Student: A methionine sits prominently on a helix of our target, Death on curing protein. The target reads: MTKLSKEQILTLHSMVIKQSAGLDGVRDNGLLDMALHAPFQTFESTELYPSIQNKAARLSFSIISNHPFIDGNKRIGILAMLVFMDVNQLEVNCSNQDIIELGLGAASGKYNTDFIIDWIIAHSGE

The starting minibinder reads: PSEEDKVEVAKEIRPLLKQILEDMARAAGLGPLSDEIMAAINALADKLTPRVSIIFVTLVELN

Modelled complex:
């Protein structure tokens, strides 16, 4: 399994900003690198996030929490998560309302990785 | 999201999804990509493009 590359994430982010007229750009490149690596971290040769669902959840959490972009961190965090799930052919059944509620929860600062994992599982019961 | 918004976004989404799927295939040891593998990648990109476009438009309006 391959992670989304930094270039692919930057392209997605630029698309988000273009449609929202926000400021494009990376605020902190080191925090971006950390966020993109976090889903693939190991401890004693064991992956901390072994499943696609675990990795997707950590990806969104780390982008949102690390705030590596000038604008659009919540949006790119959720988008990258859902794109990662889709390209790995694991469908998340989410309505526009589901996405909005996830975004509001992320904006409130209430989400951790475990919350997002549970959200993915709740919406993956096809 | 309007149908016009989804169509306009899809023009940018599809090439990106195709690039991601090609990169994943190469990382899985399938490069150079045969015509058969490329056809499968194009089919998957076509399948995913409408869904990802809807997600994108919804998230752009989230603020």
């Amino acid at each position: 399994m391959t992670k989304l590359s930094k270039e692919q994430i930057l392209t997605l982010h630029s698309m988000v900003i273009k449609q929202s007229a926000g400021l494009d750009g990376v605020r902190d490149n080191g925090l971006l690198d950390m966020a993109l690596h976090a889903p693939f971290q190991t401890f004693e040769s064991t992956e901390l996030y072994p499943s696609i669902q675990n990795k997707a959840a950590r990806l969104s959490f780390s982008i949102i929490s690390n705030h590596p972009f000038i604008d659009g961190n919540k949006r790119i965090g959720i988008l990258a998560m859902l794109v990662f799930m889709d390209v790995n052919q694991l469908e998340v059944n989410c309505s526009n309302q589901d996405i909005i509620e996830l975004g509001l929860g992320a904006a409130s600062g209430k989400y951790n990785t475990d919350f997002i994992i549970d959200w993915i599982i709740a919406h993956s019961g096809e | 999201p309007s149908e016009e918004d989804k169509v306009e976004v899809a023009k940018e989404i599809r090439p990106l999804l195709k690039q991601i799927l090609e990169d994943m295939a190469r990382a899985a040891g399938l490069g150079p990509l045969s015509d058969e593998i490329m056809a499968a990648i194009n089919a998957l990109a076509d399948k995913l493009t409408p869904r990802v476009s809807i997600i994108f438009v919804t998230l752009v309006e989230l603020n």

How should I take the results?

Tutor: As computational estimates: neither the structures nor the binding outcomes have been measured.

Student: Binder Ile13 touches target Met15, Phe56 covers target Met15, Val16, Gln19 and Leu79, and Leu62 meets target Arg75, Ile100 and Gly103. What would you expect from I13N+F56R+L62H?

Tutor: Much weaker predicted binding, with no reliable pose. Making hydrophobic contacts polar probably costs burial, though no single mutation can be blamed.

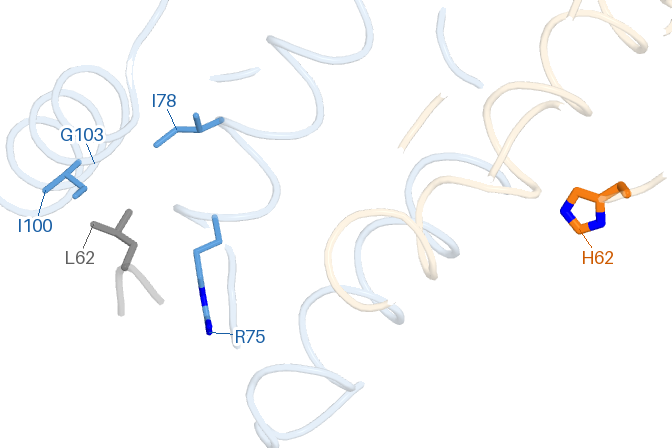
L62H overlaid on the parent pose, old side chain gray and new orange, with target Arg75, Ile78, Ile100 and Gly103 blue. Dashes in these pictures mark polar contacts in a single prediction; the discussion ignores those that don't recur across predictions.

Student: Binder Asp23 hydrogen-bonds to target Gln8, and Leu59 nestles against target Ile78, Leu79 and Ile99. Your verdict on D23Y+L59Q: tighter, looser or the same?

Tutor: Far looser in the prediction, without a settled placement. Losing the hydrogen bond or burying a polar amide could each hurt.

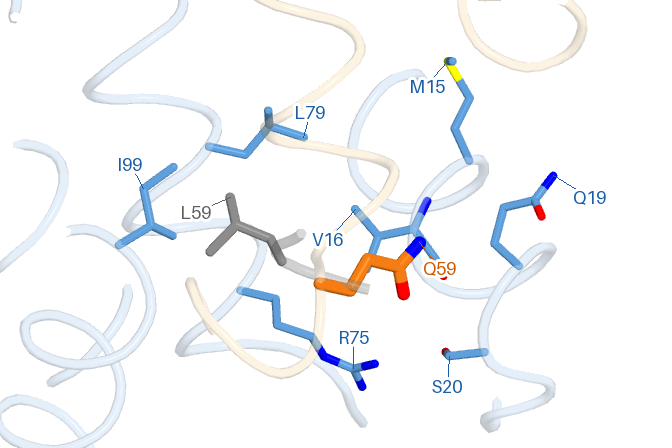
L59Q overlaid on the parent pose, near target Arg75, Leu79 and Ile99.

Student: Binder Met24 rests on target Val87. Should we expect M24V to improve things?

Tutor: No, expect a decline. Valine touches target Thr2 instead, and its branched side chain may suit this helix poorly.

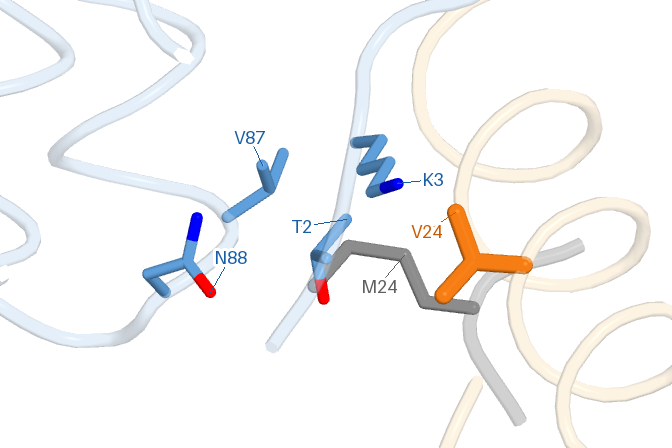
M24V beside target Thr2 and Val87.

Student: Binder Glu12 touches target Met15 and forms a salt bridge with Lys18, while Ile20 meets target Leu4, Gln8 and Val87. Does binding drop with E12I+I20V?

Tutor: Yes, predicted binding drops, and the pose becomes uncertain. The missing charge or the smaller side chain at 20 may be responsible.

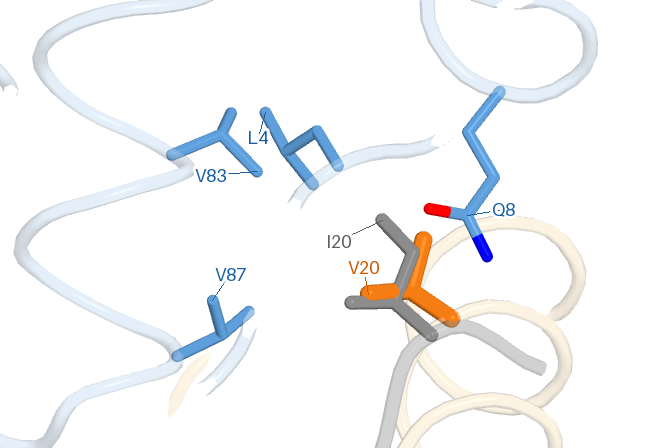
I20V beside target Leu4, Gln8 and Val87.

Student: What would L59E alone do to that leucine's contact with target Ile78, Leu79 and Ile99?

Tutor: It is predicted to weaken binding greatly, leaving no dependable pose. Burying a charge among hydrocarbon side chains is probably too costly.

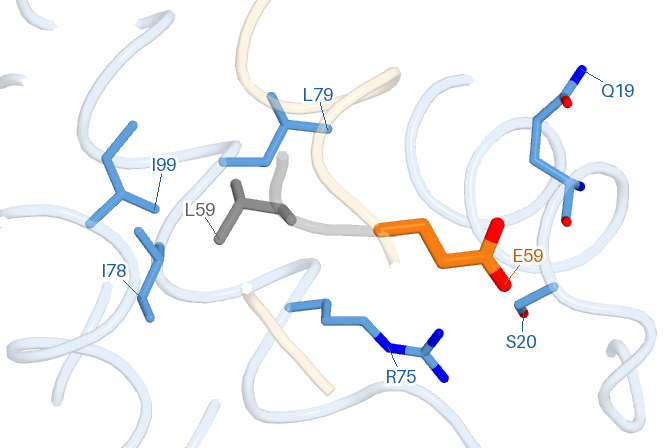
L59E overlaid on the parent pose, near target Ile78, Leu79 and Ile99.

Student: Binder Ile54 only grazes target Asn96. Is I54R tighter, looser or the same?

Tutor: Tighter, as modelled, so this becomes the parent sequence. Arginine hydrogen-bonds to target Asn96 and the Cys94 backbone, suggesting that a long donor suits this polar edge.

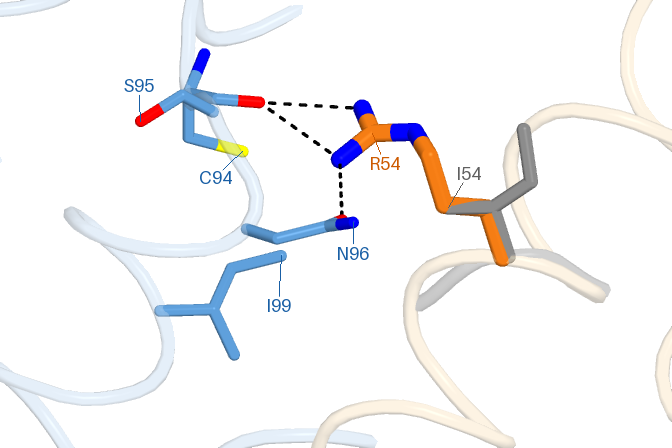
I54R beside target Cys94 and Asn96.

Student: Binder Met24 now touches target Thr2, Val87 and Asn88, and Phe56 still spans target Met15, Val16, Gln19 and Leu79. Should M24G+F56A help?

Tutor: Yes, a large improvement is expected, and both mutations carry forward. Gly24 just brushes target Thr2, Ala56 keeps target Leu79, and binder Val9 gains target Gln19. These contacts don't readily explain such a gain.

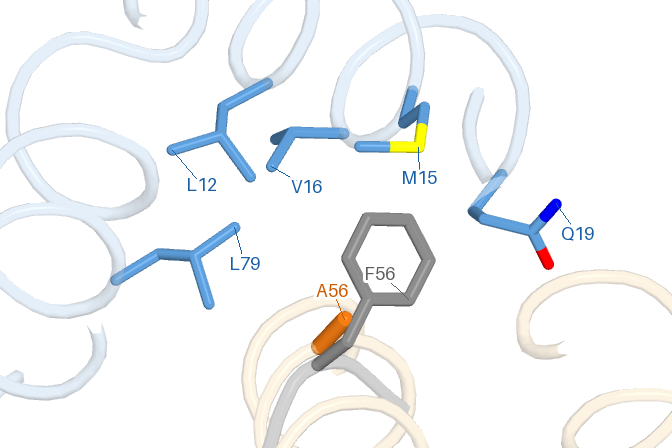
F56A beside target Met15, Val16, Gln19 and Leu79.

Student: Binder Ile20 lies against target Leu4, Gln8 and Val87, and Arg54 bonds to target Cys94 and Asn96. Judge I20Y+R54L: does binding drop?

Tutor: Yes, steeply in the prediction, with no convincing pose. Leucine cannot make arginine's hydrogen bonds, and tyrosine may be too bulky.

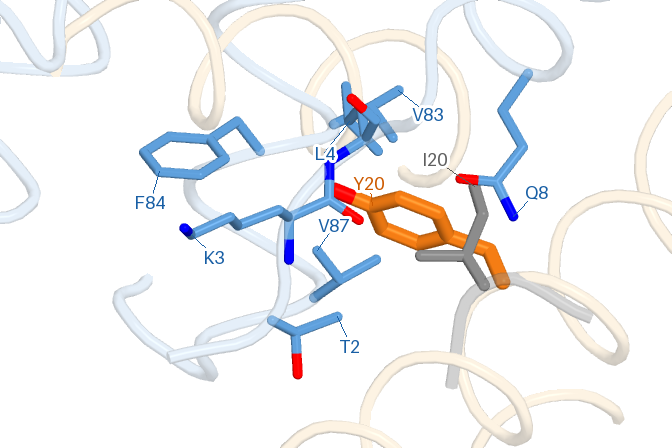
I20Y overlaid on the parent pose, near target Leu4, Gln8 and Val87.

Student: Binder Ala56 touches target Leu79. What would you expect from the reversal, A56F?

Tutor: Probably nothing, by the prediction, so the parent sequence stays. Phenylalanine regains target Met15, Val16 and Gln19, while some contacts elsewhere go. This points to M24G for the earlier gain, perhaps because glycine relieves crowding that methionine and valine cause.

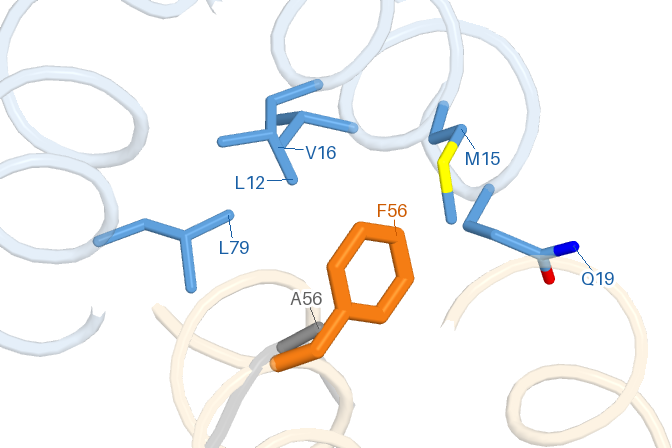
A56F beside target Met15, Val16, Gln19 and Leu79.

Student: Binder Glu12 meets target Met15 and Lys18, Leu17 skims target Val83 and Val87, and Leu44 touches target Gln89. Your verdict on E12M+L17P+L44S?

Tutor: Far looser, as computed, with no trustworthy placement. Proline may break the first helix, though the lost salt bridge or packing could also matter.

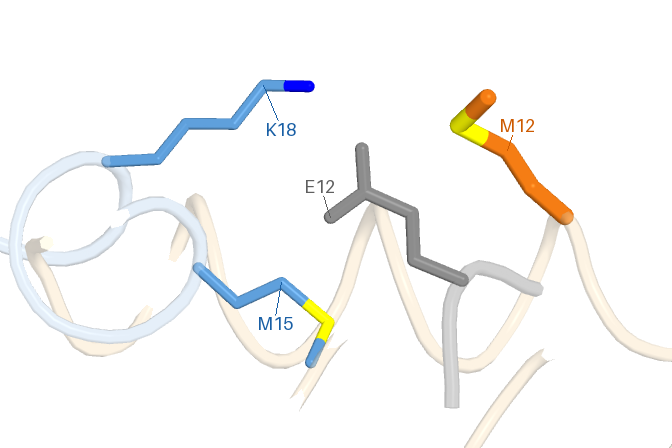
E12M overlaid on the parent pose, near target Met15 and Lys18.

Student: Binder Pro1 has no lasting contact, Ala56 touches target Leu79, and Leu59 meets target Arg75, Ile78, Leu79 and Ile99. Should P1M+A56F+L59V improve the binder?

Tutor: Yes, improvement is expected, making this the parent sequence. Met1 reaches target Gln19, Phe56 recovers its patch, and Val59 keeps target Arg75 and Leu79. The side chains may fit better together, but this round cannot divide the credit.

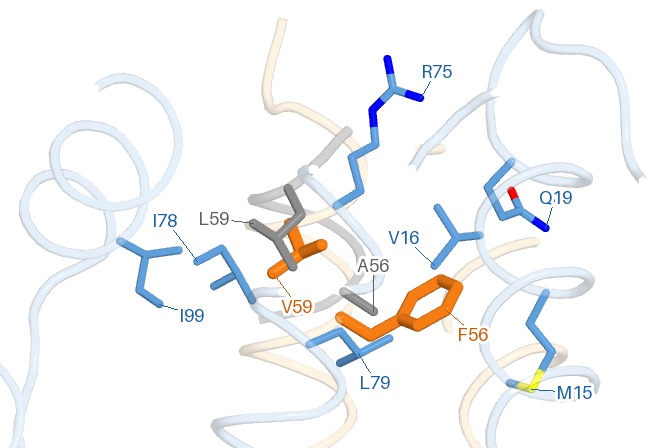
L59V and A56F beside target Met15, Gln19, Arg75 and Leu79.

Student: Binder Asp5 grazes target Gln19, Glu12 touches target Met15, and Leu48 touches target Asp86. Does binding drop with D5H+E12V+L48Y?

Tutor: Yes, modelled binding drops. His5 hydrogen-bonds to target Gln19, Val12 keeps target Met15, and Tyr48 adds target Gln89 and Glu91. However, binder Met1 and Val9 lose target Gln19, which may outweigh those additions.

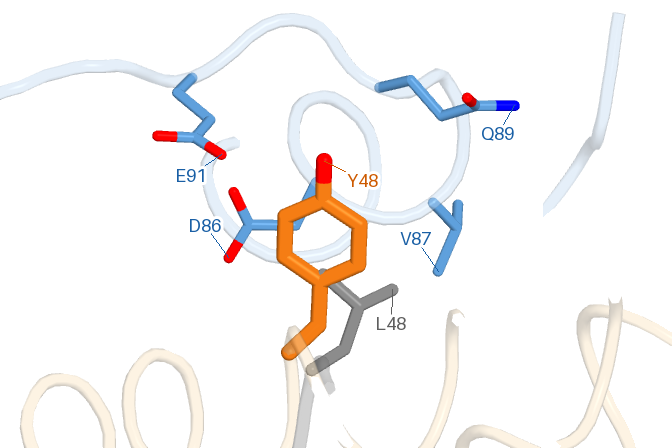
L48Y beside target Asp86, Gln89 and Glu91.

Student: Binder Arg51 forms salt bridges with target Asp86 and Glu91 and bonds to the Val92 backbone. Asp5 skims target Gln19, and Asn63's backbone bonds to target Lys74. What would D5E+R51H+N63Q do?

Tutor: Predicted binding hardly changes, and the parent sequence stays. His51 hydrogen-bonds to target Asp86 and Val92, while Glu5 and Gln63 keep the old contacts. Hydrogen bonding may suffice here without salt bridges.

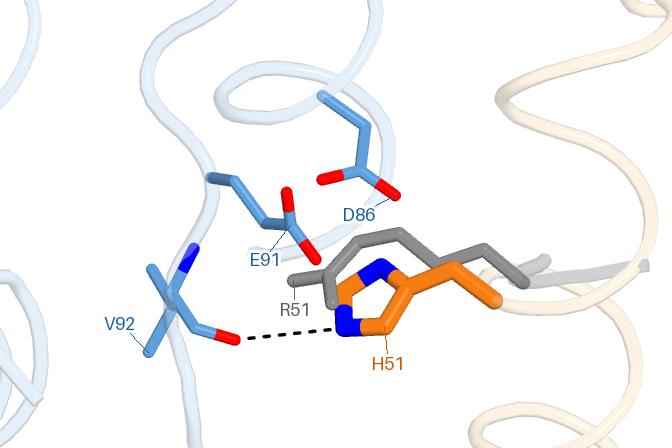
R51H beside target Asp86, Glu91 and Val92.

Student: Binder Ile55 touches target Leu82, Thr58 bonds to target Asn96 and touches Ile99, and Val59 meets target Arg75 and Leu79. Is I55M+T58Y+V59F tighter, looser or the same?

Tutor: Far looser, as predicted. Met55 keeps target Leu82, Tyr58 loses the hydrogen bond, and Phe59 trades target Leu79 for Ile78 and Ile99. The neighbouring rings may crowd the interface.

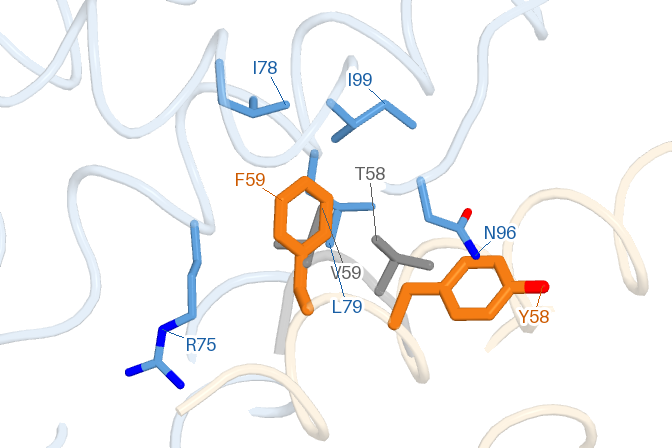
V59F and T58Y beside target Arg75, Ile78, Asn96 and Ile99.

Student: Binder Val9 touches target Gln19, Leu21 touches target Val87, and Val59 meets target Arg75 and Leu79. Should V9L+L21M+V59Y help?

Tutor: No, expect a large decline. Leu9 makes only glancing contact, and Met21 keeps target Val87. Tyr59 bonds to the target's Ile99 backbone but leaves Leu79, again suggesting an ill-fitting ring.

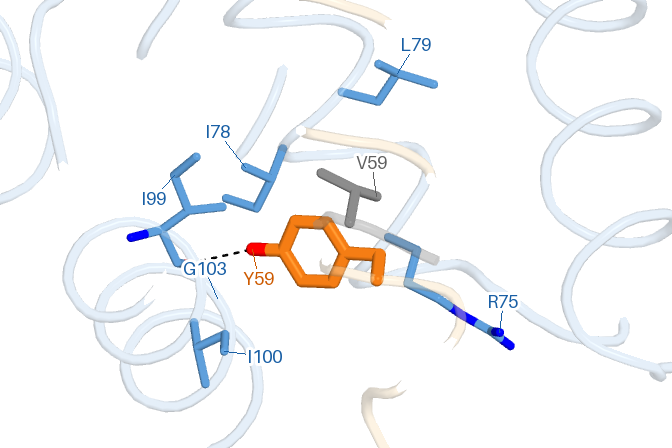
V59Y beside target Arg75, Ile78, Leu79 and Ile99.

Student: Judge V59W alone, replacing the valine against target Arg75 and Leu79. Does binding drop?

Tutor: Yes, predicted binding falls sharply. Tryptophan reaches target Lys74, Arg75, Ile78, Ile99, Ile100 and Gly103, yet misses Leu79. It is probably too large to seat properly, however much it touches.

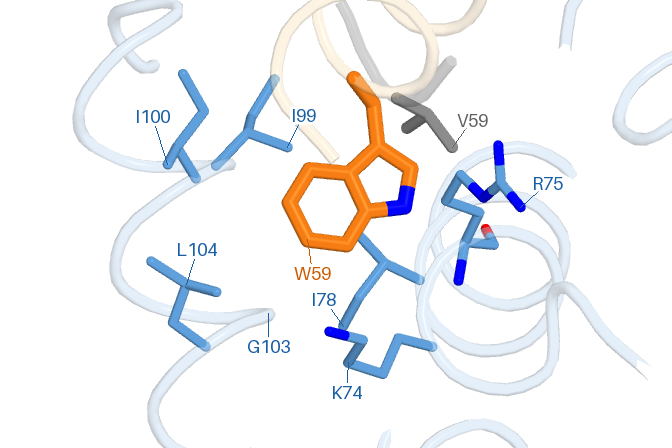
V59W beside target Lys74, Arg75, Ile78 and Ile99.

Student: The binder's own Gln19 bonds to target Gln8, Val59 meets target Arg75 and Leu79, and Leu62 touches target Lys74, Arg75 and Ile100. What would Q19N+V59L+L62M do?

Tutor: Expect no meaningful change, so the parent sequence stays. Asn19 keeps the bond, Leu59 adds target Ile78 and Ile99, and Met62 trades target Arg75 for Gly103. Similar chemistry seems tolerated.

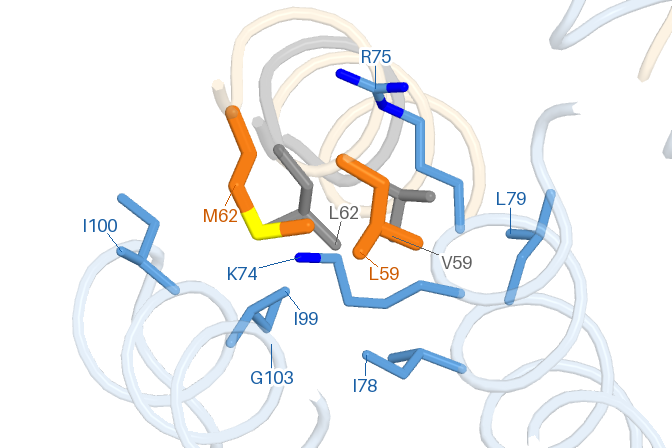
L62M and V59L beside target Lys74, Arg75, Leu79 and Ile100.

Student: Which design comes out best overall?

Tutor: The one carrying P1M+M24G+I54R+L59V, predicted to bind far better than the start, with a confidently modelled interface: MSEEDKVEVAKEIRPLLKQILEDGARAAGLGPLSDEIMAAINALADKLTPRVSRIFVTVVELN

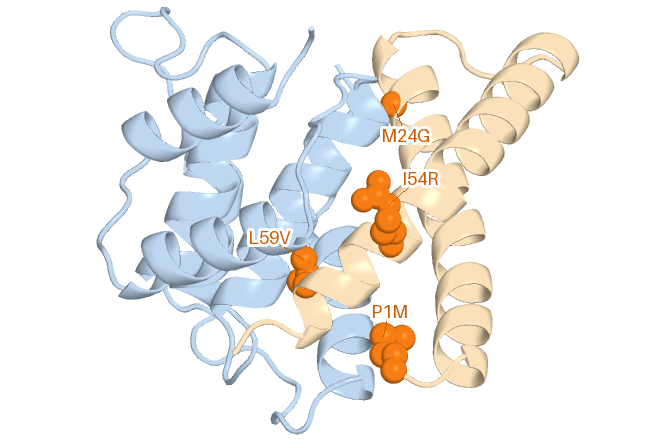
The whole final complex, target pale blue and binder pale orange, with side chains differing from the start as orange spheres.

Student: So what does this target want from a binder?

Tutor: The predictions favor valine or leucine at binder position 59, against target Leu79, arginine at 54 to bond with target Cys94 and Asn96, and glycine at 24. Position 56 accepts alanine or phenylalanine, and 51 appears to accept arginine or histidine beside target Asp86. Binder Glu12, Ile20, Thr58 and a hydrophobic residue at 62 look worth keeping, though they change only alongside other mutations. Avoid acidic or aromatic side chains at 59, and probably also polar replacements in the hydrophobic contacts and proline within the first helix.